Side-chain changes in a minibinder against protein NinG

The target was protein NinG: MLKAKKPKPKKCPICKTKFTPDRPLQIVCSPLCANKYQKRQKENQQKQAEDESRRNWRKRKADAKPLSHWKNMTQRVFNDYIRARDRGNGCISCGIKNAVSFHAGHFRTTKAASQLRFNEDNVHLQCSACNVHKSGDIGPYRLNLIKKIGLERVMALESNNEEHRYTREELDGIRALYRKKLRDIEKQHLEAA

The starting design was a 63-residue minibinder: MPYPYRDPYDLEDDAYNMDPEEILARYGREGIEALLARRDRNNDDDGDAEAERAYRRLRRVLQ

All structures and binding outcomes described here were predicted by computation, and none was measured experimentally.

The first mutant, D46F, was favored by the calculation over the starting design. D46, in a binder loop, had made no consistent contact with the target, whereas the phenylalanine lay against target N72, Q75 and R76. These residues have polar tips, but their methylene groups offer a surface that a nonpolar side chain can cover, which probably explained the gain. This mutant became the reference, the design on which further changes were made and against which they were judged.

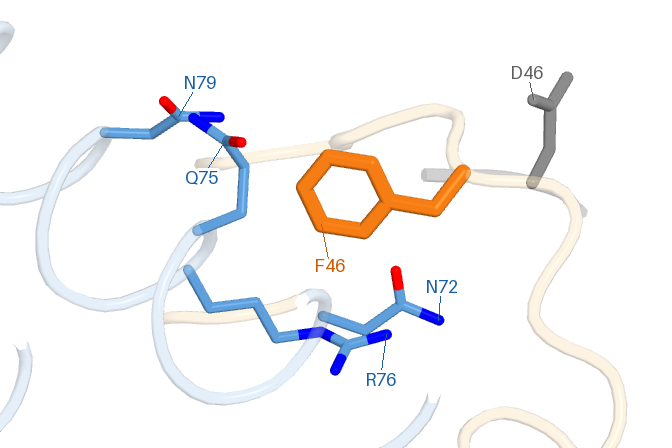
D46F beside target N72, Q75, R76 and N79, with the old binder laid onto the new pose, the old side chain in gray, the new one in orange and target residues in blue. Dashes in these pictures mark polar contacts in a single prediction; some don't hold up in repeat predictions, and the text doesn't count them.

D48E was strongly disfavored. In the same loop, D48 had formed a hydrogen bond with target N72 and a salt bridge with target R76. Glutamate kept the charge but made neither interaction, only grazing target H69 and N72. Neighboring contacts shifted too: binder D44 lost its hydrogen bond to target N79, and binder F46 left target Q75, although the loop gained contacts elsewhere. One extra methylene apparently carried the carboxylate out of position.

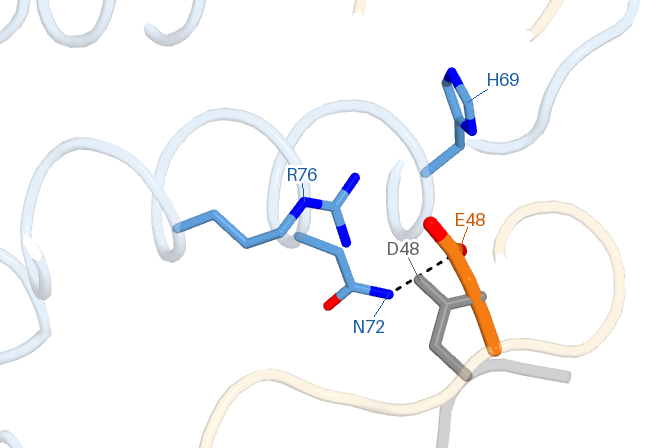
D48E with target H69, N72 and R76.

The calculation was indifferent to A51F. The alanine, in binder helix 4, had scarcely reached target R76, and the phenylalanine rested against it. An aromatic ring can pair well with arginine, but this contact brought no evident benefit, and the reference kept A51.

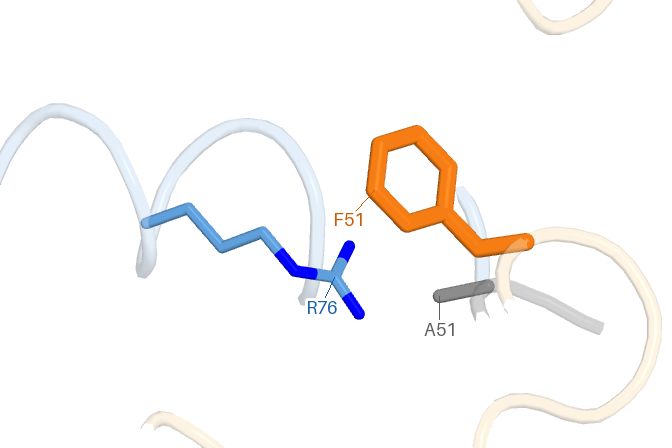
A51F with target R76.

E22D was disfavored by the calculation. From binder helix 2, E22 had formed salt bridges with target R54 and R58, while aspartate held no lasting contact. The shorter side chain presumably could not span the gap, so conserving the charge was not enough.

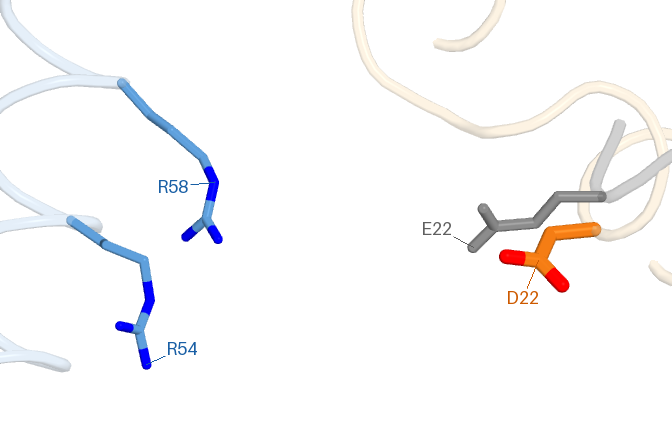
E22D with target R54 and R58.

A51L was also disfavored. Leucine made fuller contact with target R76 than alanine had, but the salt bridge between that arginine and binder D48 disappeared. Since phenylalanine had been tolerated here, size alone was an unlikely cause. The branched side chain may have disturbed the pairing of the arginine with D48.

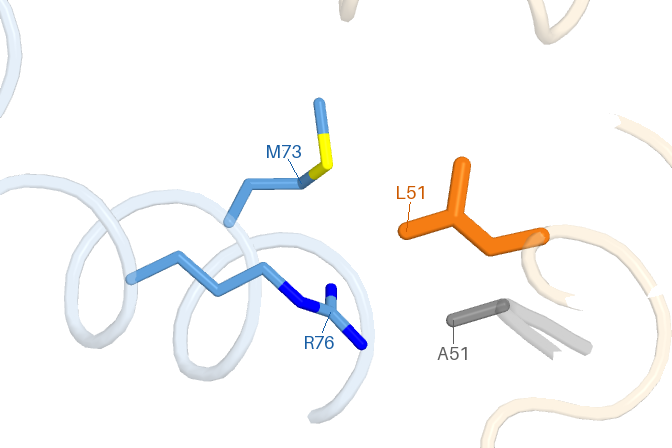
A51L with target M73 and R76.

E50L was neither favored nor disfavored. The glutamate in binder helix 4 had formed a salt bridge with target K65. Leucine instead lay against target K65 and H69, and binder Y16 also came into contact with K65. The new packing seemed to make up for the lost charge pair without exceeding it, and E50 was retained.

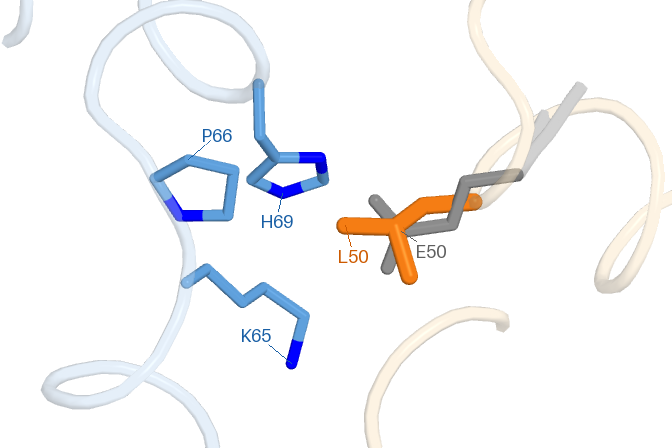
E50L with target K65, P66 and H69.

The double mutant Y9T/D13M was disfavored, and the binder adopted a different pose. Both positions lie in binder helix 1. Y9 had packed against target V77, R179 and L182 and hydrogen-bonded to target D80, while D13 had touched target M73 and formed salt bridges with target R175 and R179. In the new pose, T9 met target H103, and M13 lay along target N72, Q75 and R76, with a backbone hydrogen bond to N72. Removing the ring and the charge together probably unseated the helix, but their separate effects could not be distinguished.

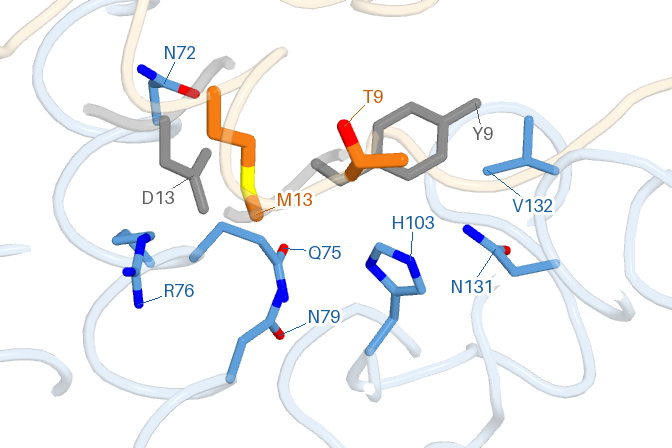
Y9T/D13M with target N72, Q75, R76, N79, H103, N131 and V132, the old binder laid onto the new pose.

The calculation favored F46M. Methionine covered the same target residues as phenylalanine, N72, Q75 and R76, so this site did not require a ring. Binder N42 gained a backbone hydrogen bond to target R83, and binder D44 no longer sat close to the like-charged target D80, although binder N17 lost contact with target R58. A flexible nonpolar side chain may have let the loop settle more comfortably. The mutant with M46 became the reference.

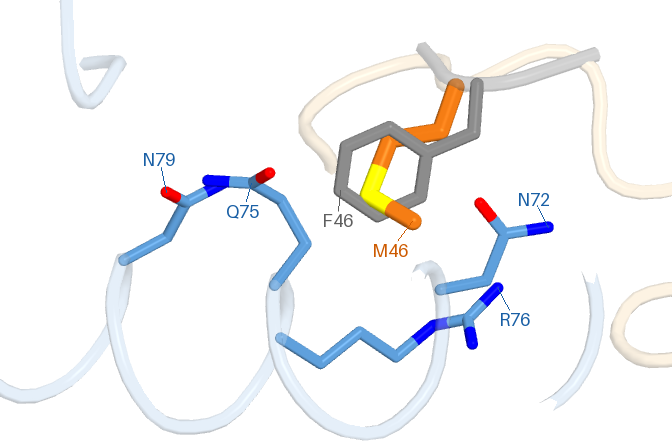
F46M with target N72, Q75, R76 and N79.

Y9H was disfavored by the calculation. Histidine preserved the tyrosine's contacts with target V77 and R179 and its hydrogen bond to target D80, but did not reach target L182. Binder N42 also lost its hydrogen bond to D80. The smaller, more polar ring probably filled this partly hydrophobic site less well.

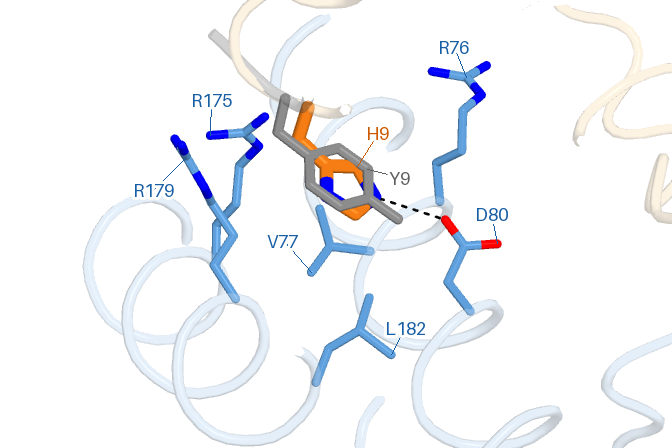
Y9H with target R76, V77, D80, R175, R179 and L182.

N17R was likewise disfavored. The asparagine, in binder helix 1, had rested against target K61, whereas arginine only brushed target W57, R58 and A62. Binder R38 gained a salt bridge with target E186, but binder N42 lost its backbone hydrogen bond to target R83, and binder D44 again approached target D80. A positive side chain was probably a poor match for a surface lined by target R58, K61 and K65.

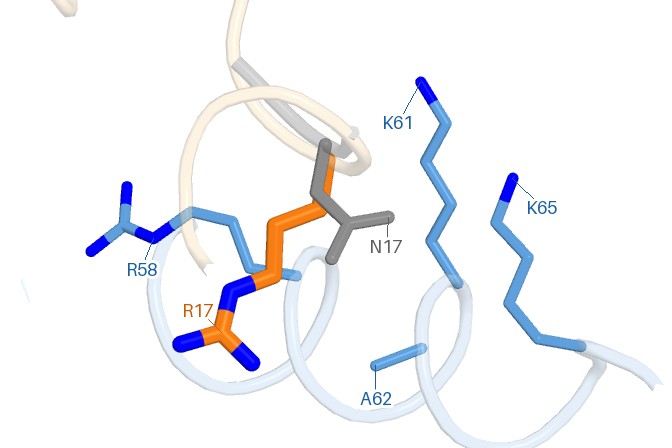
N17R with target R58, K61, A62 and K65.

The calculation strongly disfavored N17D/M46D. D17 formed salt bridges with target K61 and K65, and D46 formed one with target R76, but the methionine's packing against target N72, Q75 and R76 was gone. Contacts of binder D13, N42 and D44 with target M73, R83 and N79, respectively, were also lost, while binder E50 gained packing on target K65 and H69. New salt bridges therefore did not guarantee better predicted binding. The earlier results at position 46 cast suspicion on the loss of methionine, though this mutant could not separate the two changes.

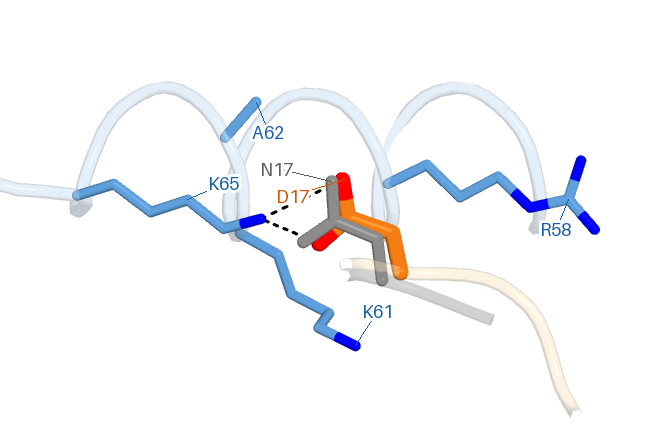
N17D with target R58, K61, A62 and K65.

E22N was disfavored. The glutamate's salt bridge with target R58 was lost, and asparagine found no stable partner. A new salt bridge between binder R38 and target E186 evidently did not compensate. Both shorter replacements at position 22, charged and neutral, had now lost the contact, suggesting that the reach of glutamate mattered.

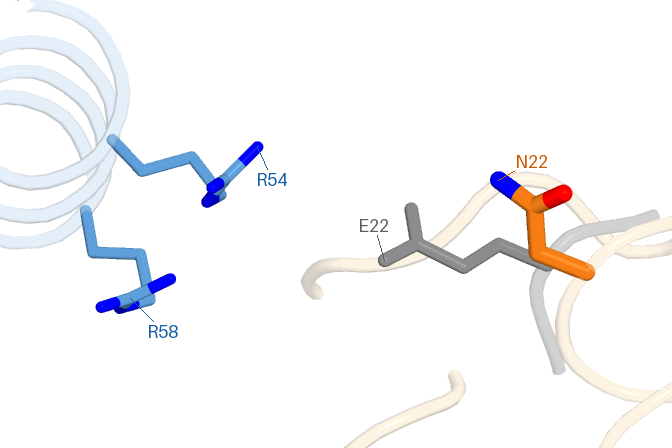
E22N with target R54 and R58.

N17D/A51F was favored by the calculation. D17 kept the asparagine's contact with target K61 and added a salt bridge to target K65, while F51 lay against target R76, which alanine had hardly reached. Binder D13 lost its salt bridge to target R179, and binder N42 its hydrogen bond to target D80. An acid among the target's lysines was a plausible source of the gain, as A51F alone had been neutral in an earlier reference. However, N17D was never tested alone, so the credit belonged to the pair. Both changes entered the reference.

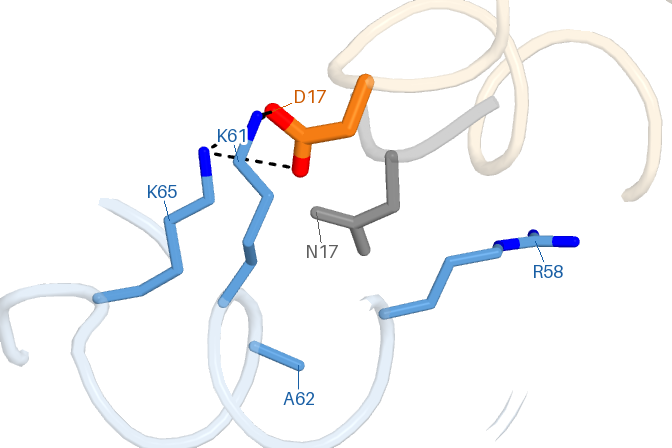
N17D with target R58, K61, A62 and K65.

E52L left the calculated outcome essentially unchanged. Neither side chain at this position in binder helix 4 made sustained contact with the target. The nearby binder loop rearranged, with R41 gaining a backbone hydrogen bond to target S101 and D44 losing its contacts with target N79, among other shifts, but no net benefit followed. The reference kept E52.

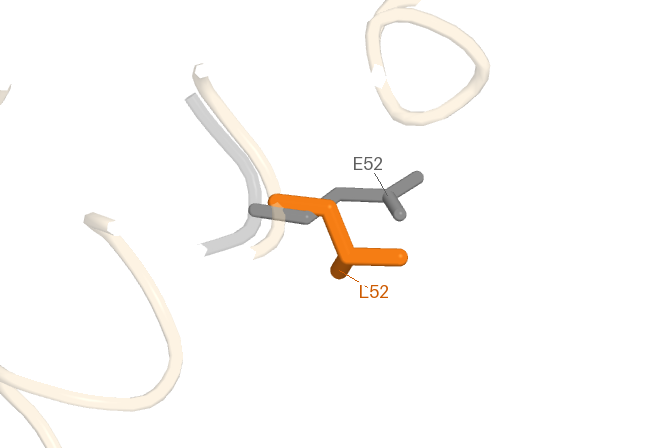
E52L, with no target residue near enough to be drawn.

M46D/A49E was disfavored by the calculation. Position 49, in binder helix 4, had no regular target contact as either alanine or glutamate. D46 again traded the methionine's packing, here against target N72 and Q75, for a salt bridge with target R76. Backbone-mediated hydrogen bonds from binder N43 to target H103 and from binder D44 to target A104 were also lost. An effect of A49E could not be excluded, but both double mutants restoring D46 had fared poorly, consistent with a preference for nonpolar packing there.

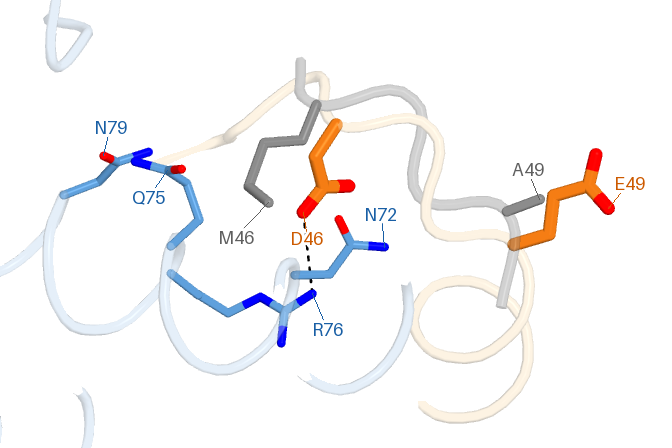
M46D/A49E with target N72, Q75, R76 and N79.

The best design overall carried N17D/D46M/A51F. It was strongly favored by the calculation over the starting design, and its interface was predicted with confidence.

Its sequence was: MPYPYRDPYDLEDDAYDMDPEEILARYGREGIEALLARRDRNNDDMGDAEFERAYRRLRRVLQ

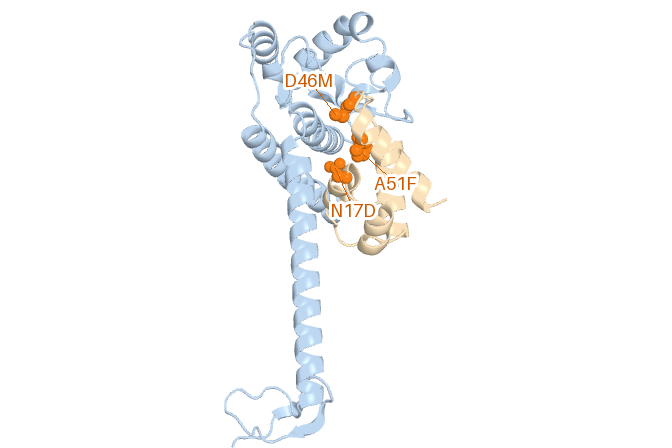
The final complex, with the target in pale blue, the binder in pale orange and the side chains that differ from the start as orange spheres.

Against this largely basic surface, the predictions favored accurately placed acids combined with nonpolar packing. Binder position 46 did best with methionine over target N72 and Q75, and position 48 with aspartate paired to target R76. Position 9 suited tyrosine, which spanned target V77, R179 and L182 while hydrogen-bonding to D80. Aspartate at 17, facing target K61 and K65, was favored together with phenylalanine at 51 against target R76. Glutamate was preferred at 22, although its bridge to target R58 was not a steady feature of the final model. Binder D7, D10, D13 and D44 paired with target arginines, binder R38 and R39 with target D80, and binder Y16 lay over target H69 and M73, but none of these was tested individually.

The predictions argued against lengthening binder D48, shortening E22 or shrinking Y9, and against arginine at 17, leucine at 51 or a return to aspartate at 46. Leucine at 50 or 52 was tolerated but offered no predicted gain.